The target is the putative ribosomal N-acetyltransferase YdaF from Bacteroidota.

Target sequence: MRLDFNLLLEDDQLLLRPVEVTDVNKLSELTSSPELWKFFTYDLSQSEEFNAWLKPAFEKQRLQLVAMEKSGHQLIGTTAFGNYSERDKRIEIGWTWLGKPYQSIGHNQTMKKLMLTYAFEFMELERVEFKTDVLNLQARKALKNINAIEEGVLRSHTLMTKGRRRDTIFYSILKNEWPFVKRENDW

Starting minibinder sequence: MTPEESELLTRFRKVLEKKNKKIASSNFEDDKFILMYNDDGGGRHIMKILTIEQAEEYVEKLE

A model of the two together, with the target as the first chain:
């Protein structure tokens, strides 16, 4: 199955839809605080870096989705599918951020529910993978809480915004684990 | 599939077909309704995850 760049994913709380050029100004309002990007590979508070970060999404190198909160009809952040292998039946979920007001209130869980349901139940994938900075304890806790399994750390893996090189930690969820993950999260 | 779930799916099919949308797959699991449909002759895929109660409210608004 090819990756669908017209995909919409929704429940009663959120709509996930492909990022559009017309979203950039609204998204930039959410990215303005530099400290939010400490563990990101780009500093999205800087317009040049934000545009560079979005370019692969507009070129369809990854499926970047904006998250819209239905109760207030506003953009709250983004997530993405990337590094898709149709042959090997695996995909990465990442490129995920929420604006500060929208963190720690369940939206990351909802985005993962929607993305993982699509990946395992409609794309019928064997493996979904995640990666983050080994130092990003918040992201690592969030992945552990959804029952993703830690696989290992690639040392000096990625250049970060201020010249730091990160060690990247990988997690995964497998197709045969998906029923357990659904039950444990009440998804 | 219970008779109630089958009726709900039929109601969804009717309202979607009026809008030129075709169901690609559907699933009832516990109290959830998971629906995948095409927006415009297969050009866009839409996935909804709703409780049965939410799905009944949603389809009623479209009828």
């Amino acid at each position: 199955m090819r990756l669908d760049f017209n995909l919409l994913l929704e429940d009663d709380q959120l709509l996930l839809r492909p990022v559009e050029v017309t979203d950039v100004n609204k998204l930039s309002e959410l990215t303005s605080s530099p400290e939010l990007w400490k563990f990101f590979t780009y500093d999205l508070s800087q317009s040049e870096e934000f545009n560079a970060w979005l370019k692969p999404a507009f070129e369809k190198q990854r499926l970047q989705l904006v998250a819209m909160e239905k109760s207030g009809h506003q953009l709250i952040g983004t997530t993405a599918f990337g590094n898709y292998s149709e042959r090997d039946k695996r995909i990465e979920i990442g490129w995920t951020w929420l604006g500060k007001p929208y963190q720690s209130i369940g939206h990351n869980q909802t985005m993962k529910k929607l993305m993982l349901t699509y990946a395992f139940e409609f794309m019928e994938l064997e493996r979904v993978e995640f990666k983050t900075d080994v130092l990003n304890l918040q992201a690592r806790k969030a992945l552990k809480n959804i029952n993703a399994i830690e696989e290992g750390v690639l040392r000096s893996h990625t250049l970060m915004t201020k010249g730091r090189r990160r060690d990247t930690i990988f997690y995964s969820i497998l197709k045969n684990e998906w029923p357990f993950v659904k039950r444990e999260n009440d998804w | 599939m219970t008779p109630e779930e089958s009726e709900l799916l039929t109601r969804f099919r009717k309202v979607l077909e009026k809008k030129n949308k075709k169901i690609a797959s559907s699933n009832f699991e516990d109290d959830k309704f998971i629906l995948m449909y095409n927006d415009d002759g297969g050009g866009r895929h839409i996935m909804k995850i709703l409780t049965i109660e939410q799905a009944e409210e949603y389809v009623e608004k479209l009828e």

All structures are computed, and each mutation's effect is inferred from how a prediction model rates the interface, not from measurement.

The first variant makes N38R in the binder's second strand and H45L in its third. N38 has no stable target contact, while H45 hydrogen-bonds to target D4 and pairs with the backbone of target L8. Together the mutations are predicted to improve binding, and this variant becomes the current lead. R38 forms a salt bridge with D4, and L45 pairs with the backbone of target N6 and L8 while resting against L7 and Y118. Arginine may take over the polar role as leucine adds hydrophobic contact, though their contributions cannot be separated.

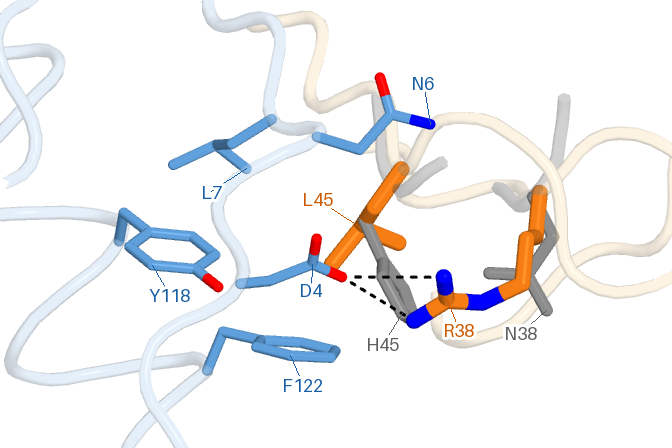
H45L and N38R near target D4, N6, L7, Y118 and F122, with old side chains gray, new ones orange and target residues blue. Here and below, any dashes link polar atoms that lie close in one sampled model; the text counts only contacts that most of the models share.

L45F and M47N both alter the third strand. L45 touches target L7 and Y118; M47 pairs with the backbone of target L8 and E10 and lies among L9, L114, T117 and Y118. The calculation strongly disfavors the pair, and the lead stays. No reliable bound arrangement emerges. Phenylalanine may be too bulky, asparagine too short, or both.

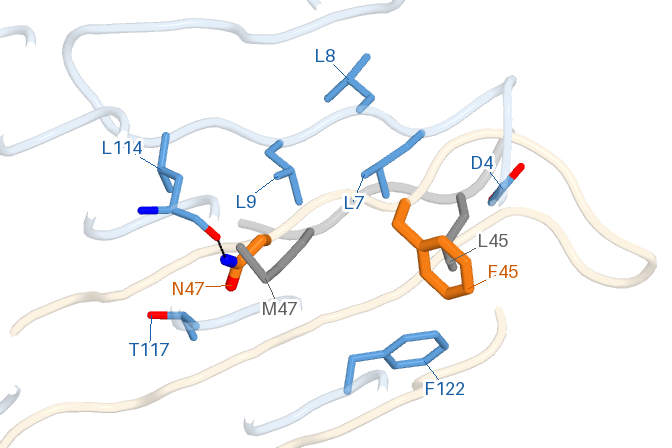
M47N and L45F beside target L7, L9, L114, T117 and F122.

I34V and M36V shorten two second-strand side chains: I34 touches target T117, and M36 touches target Y118 and F122. This variant is predicted to be advantageous and becomes the current lead. The valines keep the T117 and F122 contacts, and binder A24 now also meets F122. Valine suits strands, and smaller side chains may let the sheet settle closer to the target helix.

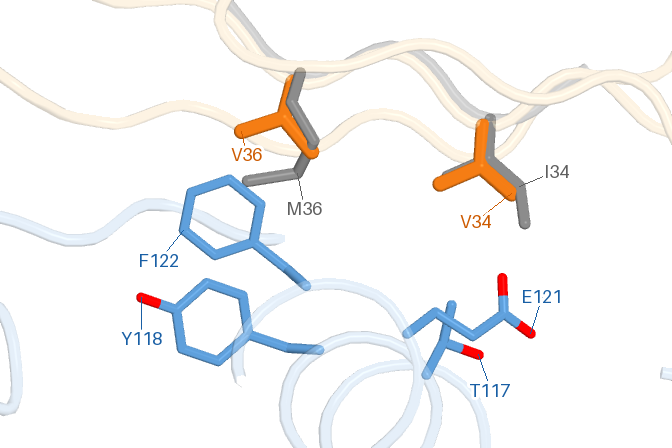
I34V and M36V facing target T117, Y118, E121 and F122.

K21L and D30N change binder loop residues that have no lasting target contact. They are predicted to be tolerated, without gain, and are not kept. Neither new residue engages the target, which probably explains the indifference.

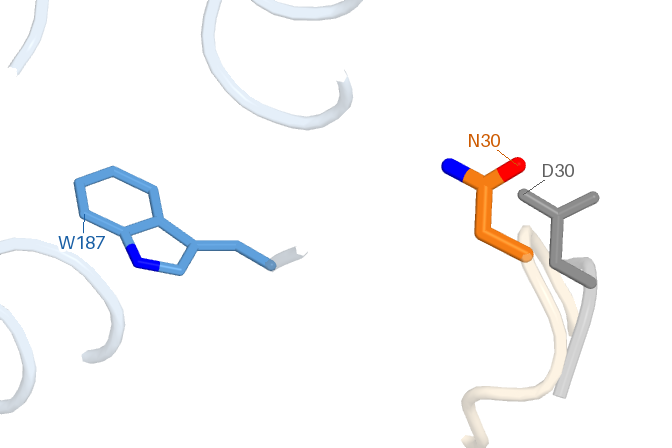
D30N shown with target W187.

Next come E4R, in the binder's first helix and out of contact with the target, and S25K, where a first-strand serine touches target F122. Predicted binding is about the same, so the lead stands. K25 retains F122, hydrogen-bonds to the backbone of target E121 and forms a salt bridge with E124. These polar contacts may only repay the cost of displacing water.

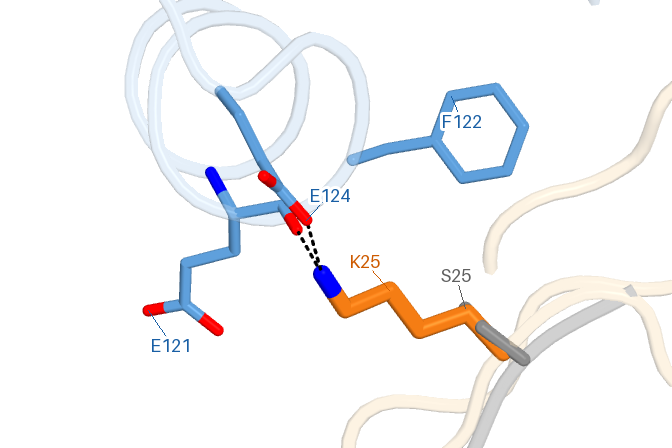
S25K alongside target E121, F122 and E124.

N27E is paired with L45I. Binder N27, in the first strand, only grazes target E121, while L45 in the current lead touches target D4, L7, Y118 and F122. The calculation has no clear preference, and neither mutation is adopted. E27 remains peripheral. I45 loses both aromatic contacts but holds D4, L7 and the backbone pairing, suggesting that this position need not reach the rings.

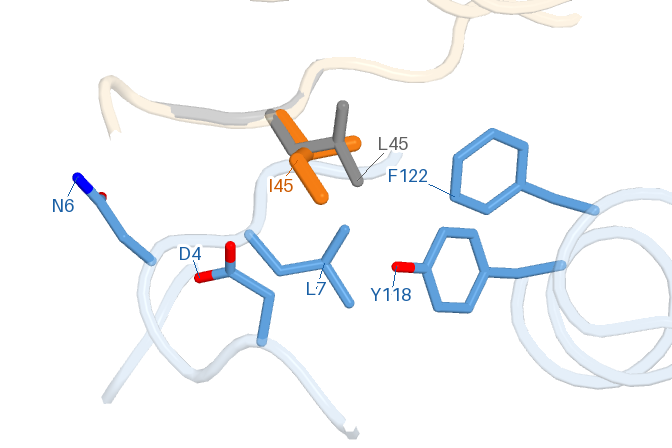
L45I among target D4, N6, L7, Y118 and F122.

R44Y and L45A change third-strand neighbors. R44 hydrogen-bonds to target N6 and leans on L8, and L45 reaches target D4, L7 and the two rings. The combination is predicted to weaken binding and is dropped. Y44 spreads over target N6, L7, L8 and P18 without the hydrogen bond, while A45 keeps only its backbone pairing. Lost leucine packing is a plausible cause, although tyrosine may contribute.

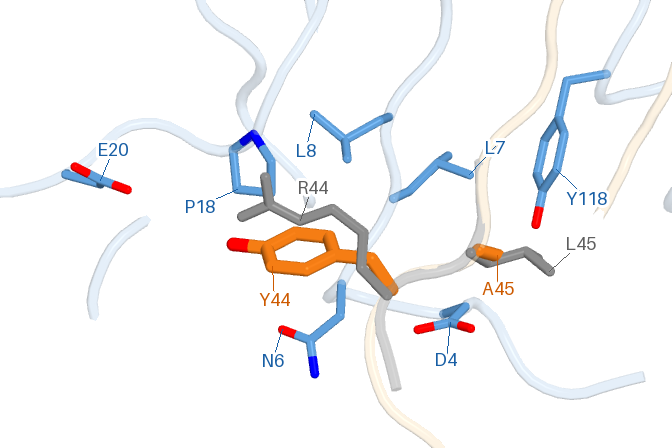
L45A and R44Y with target D4, N6, L7, L8, P18 and Y118.

R38K and M47H replace the arginine bridging to target D4 and the methionine lodged between the target's strand and helix. This is predicted to be severely damaging, and the lead is retained. The binder cannot be placed with confidence. Since lysine preserves the charge, suspicion falls on histidine, whose rigid ring may not fit where flexible methionine does.

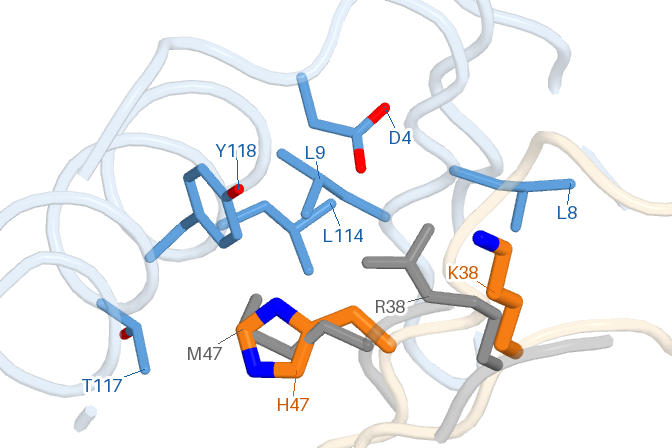
M47H and R38K overlaid on the lead's pose, near target D4, L9, L114, T117 and Y118.

V36I and L45W enlarge two binder residues that touch target F122, with L45 also meeting D4, L7 and Y118. The variant is disfavored by the calculation and set aside. I36 still contacts F122, but W45 loses L7, Y118 and the backbone pairing with target N6, and binder R38 loses its salt bridge. The large indole may push this end of the strand out of position.

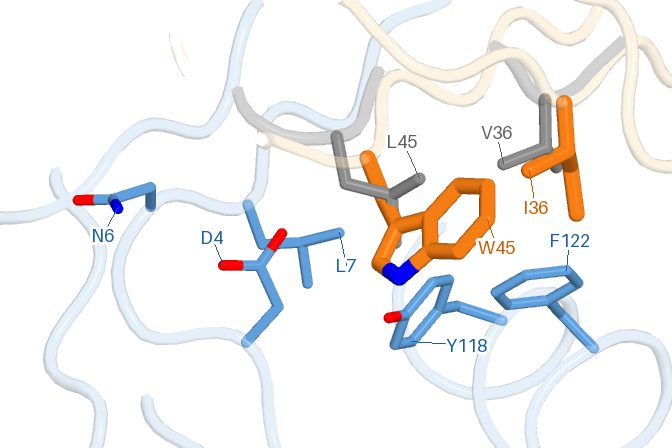
L45W and V36I beside target D4, N6, L7, Y118 and F122.

R38K now accompanies I49W. R38 bridges to target D4, while third-strand I49 pairs with the backbone of target E10 and touches K113, L114 and T117. Both mutations are predicted to be tolerated, leaving the lead unchanged. K38 hardly reaches D4, and W49 keeps the old contacts while adding target D11 and W187. Position 49 apparently has room to spare. Unless a gain masks a loss here, the salt bridge is dispensable, which further implicates M47H in the earlier pair.

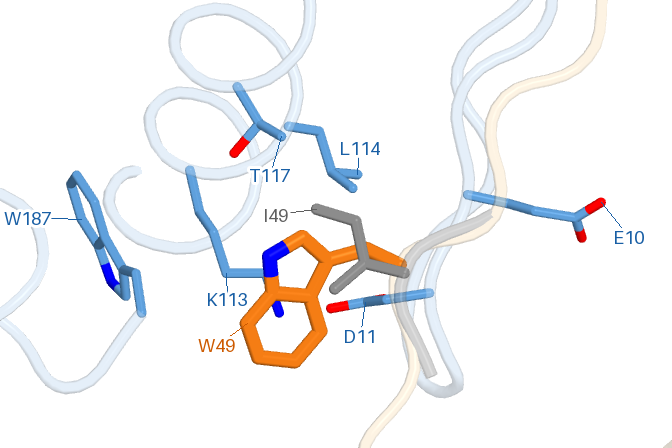
I49W with target E10, D11, K113, L114, T117 and W187.

V34Y and K48N replace the valine against target T117 and a third-strand lysine that forms a salt bridge with target E10. They are predicted to impair binding and are discarded. Y34 keeps T117, reaches target K182 and hydrogen-bonds to the backbone of W187; N48 touches E10 without charge pairing. The cost could come from accommodating the ring, losing the salt bridge, or both.

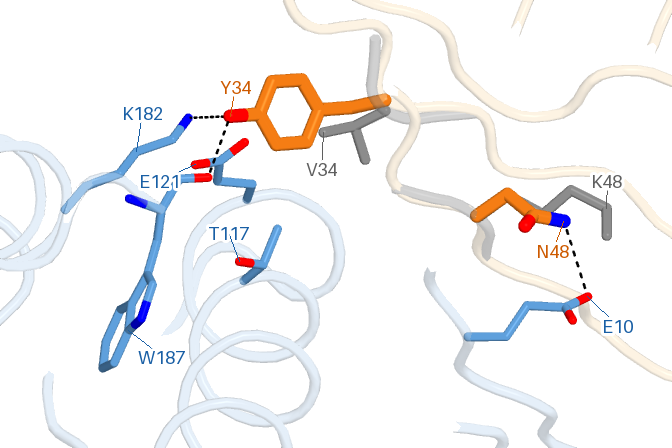
V34Y and K48N near target E10, T117, K182 and W187.

R44M comes with Q54E, in the binder's second helix. R44 hydrogen-bonds to target N6, and Q54 to target D12. Little changes in predicted binding, and the lead holds. M44 lies along target N6, L7 and L8, while E54 stays against D12 despite their like charges. Both hydrogen bonds disappear, so neither seems essential.

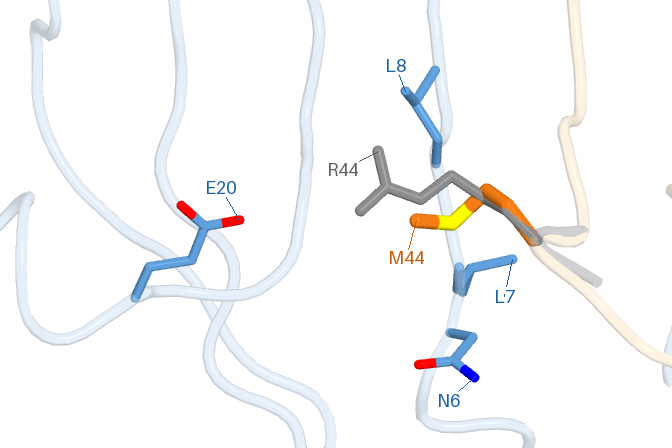
R44M next to target N6, L7, L8 and E20.

K14R alters a noncontacting residue of the binder's first helix, and M47Q replaces the methionine nestled against target L9, L114, T117 and Y118. The pair is predicted to be tolerated but is not carried forward. Q47 preserves the strand pairing and most of the packing, and hydrogen-bonds to the backbone of L114 and Y118. Glutamine resembles methionine in length and flexibility, so shape may matter more here than hydrophobicity.

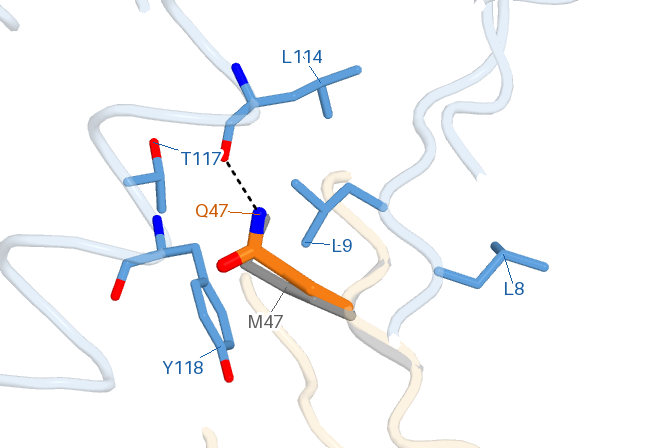
M47Q among target L8, L9, L114, T117 and Y118.

L45I and I49P affect residues that pair with the target backbone, L45 at N6 and L8, and I49 at E10. The variant is predicted to weaken binding greatly and is rejected. It yields no dependable complex. Because L45I was tolerated before, proline is the likely cause: it lacks the amide hydrogen used in strand pairing and tends to distort strands.

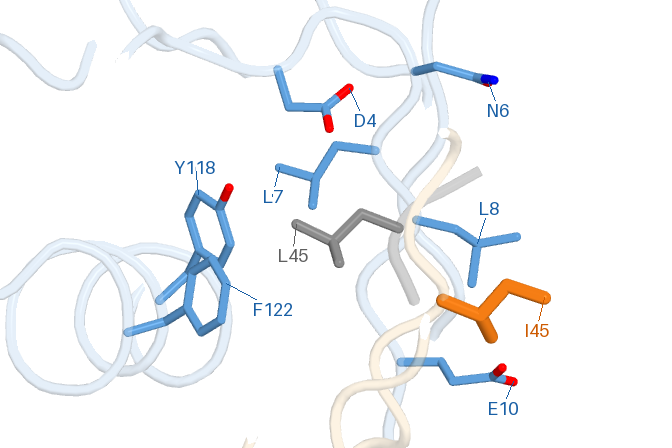
L45I overlaid on the lead's pose, with target D4, N6, L7, L8 and E10.

L45I is then combined with M47G. L45 sits against target L7, and M47 spans from target L9 to the helix bearing L114. The calculation heavily disfavors this variant, so the lead remains. With no trustworthy placement, the explanation is indirect: glycine probably leaves methionine's space empty and loosens the binder strand.

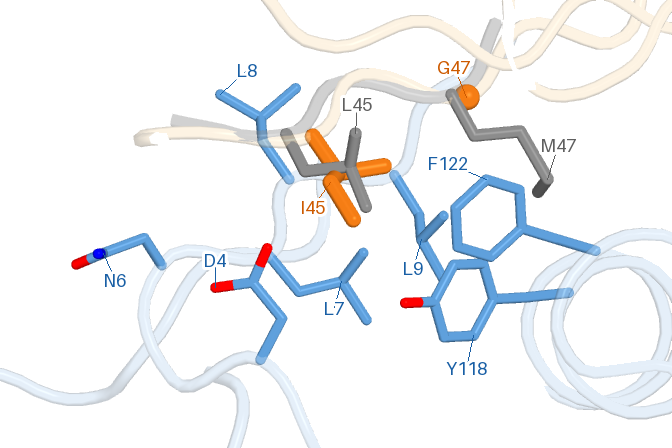
L45I and M47G near target L7, L8, L9, Y118 and F122.

Another variant joins L45I, at the leucine touching target L7 and the aromatic rings, with K48L, at the lysine bridging to target E10. The predicted effect is neutral, and neither is kept. I45 again holds L7 but not the rings. L48 still touches E10, binder L50 gains target D11, and binder A24 and S25 leave target F122. The E10 salt bridge thus looks replaceable, hinting that V34Y was the greater burden when paired with K48N.

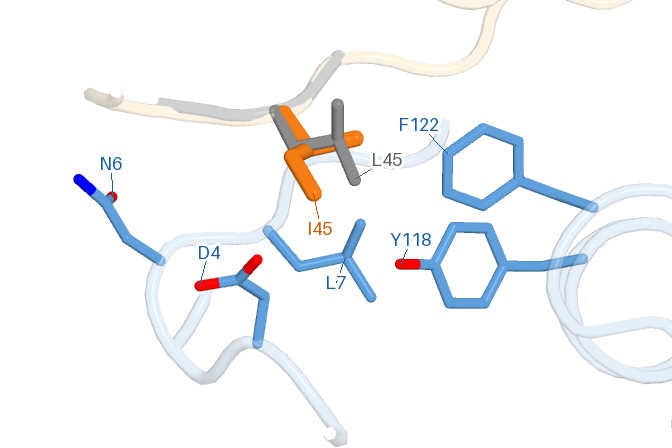
L45I beside target D4, N6, L7, Y118 and F122.

R44Q and I49L replace the arginine at target N6 and L8 and the isoleucine against target K113, L114 and T117. The calculation rates this about level with the lead, which is retained. Q44 loses the hydrogen bond but touches the same residues, and L49 reproduces isoleucine's contacts. Preserved packing probably accounts for the similarity.

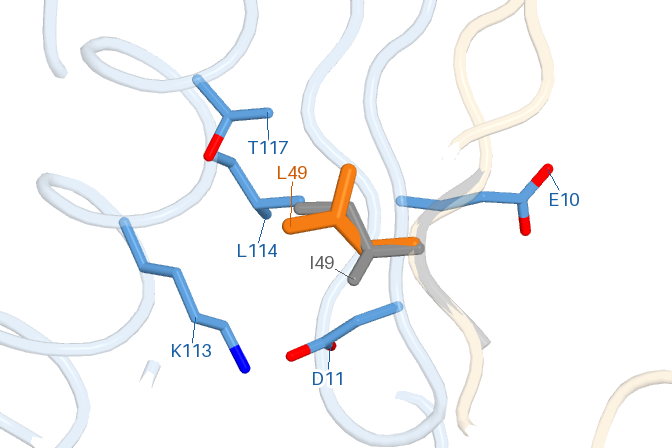
I49L with target E10, D11, K113, L114 and T117.

The best design overall carries I34V, M36V, N38R and H45L. Its interface is modelled with confidence, and the calculation favors it by a large margin over the start.

Final sequence: MTPEESELLTRFRKVLEKKNKKIASSNFEDDKFVLVYRDDGGGRLIMKILTIEQAEEYVEKLE

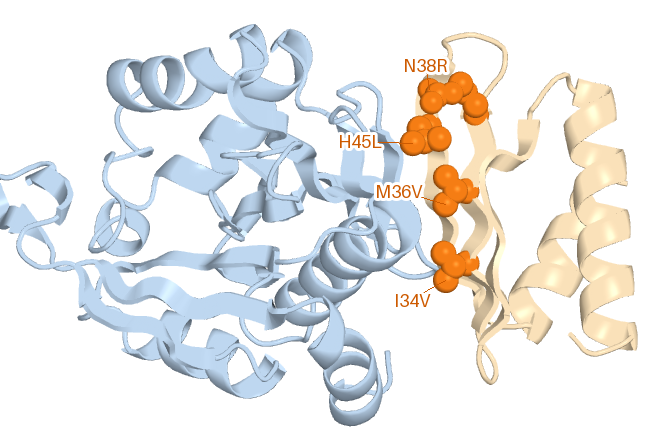
The whole final complex, with the target pale blue, the binder pale orange and side chains that differ from the start as orange spheres.

The predictions favor a binder whose third strand pairs with target N6, L8 and E10 through the backbone of positions 45, 47 and 49. Binder position 47 prefers a long, flexible side chain, methionine or glutamine; variants containing glycine, asparagine or histidine there fare far worse. Position 45 suits leucine or isoleucine reaching target L7, whereas variants with alanine or a large aromatic are disfavored. Position 49 accepts hydrophobic residues as large as tryptophan, but proline is best avoided.

On the binder's second strand, the predictions favor compact valines at 34 and 36 against target T117 and F122, and both variants that enlarge one of them lose ground. Binder R38 complements target D4, but individual salt bridges and side-chain hydrogen bonds appear negotiable. Because the mutations come in pairs, these preferences are inferences, and they point to intact strand pairing and well-sized side chains ahead of extra polar contacts.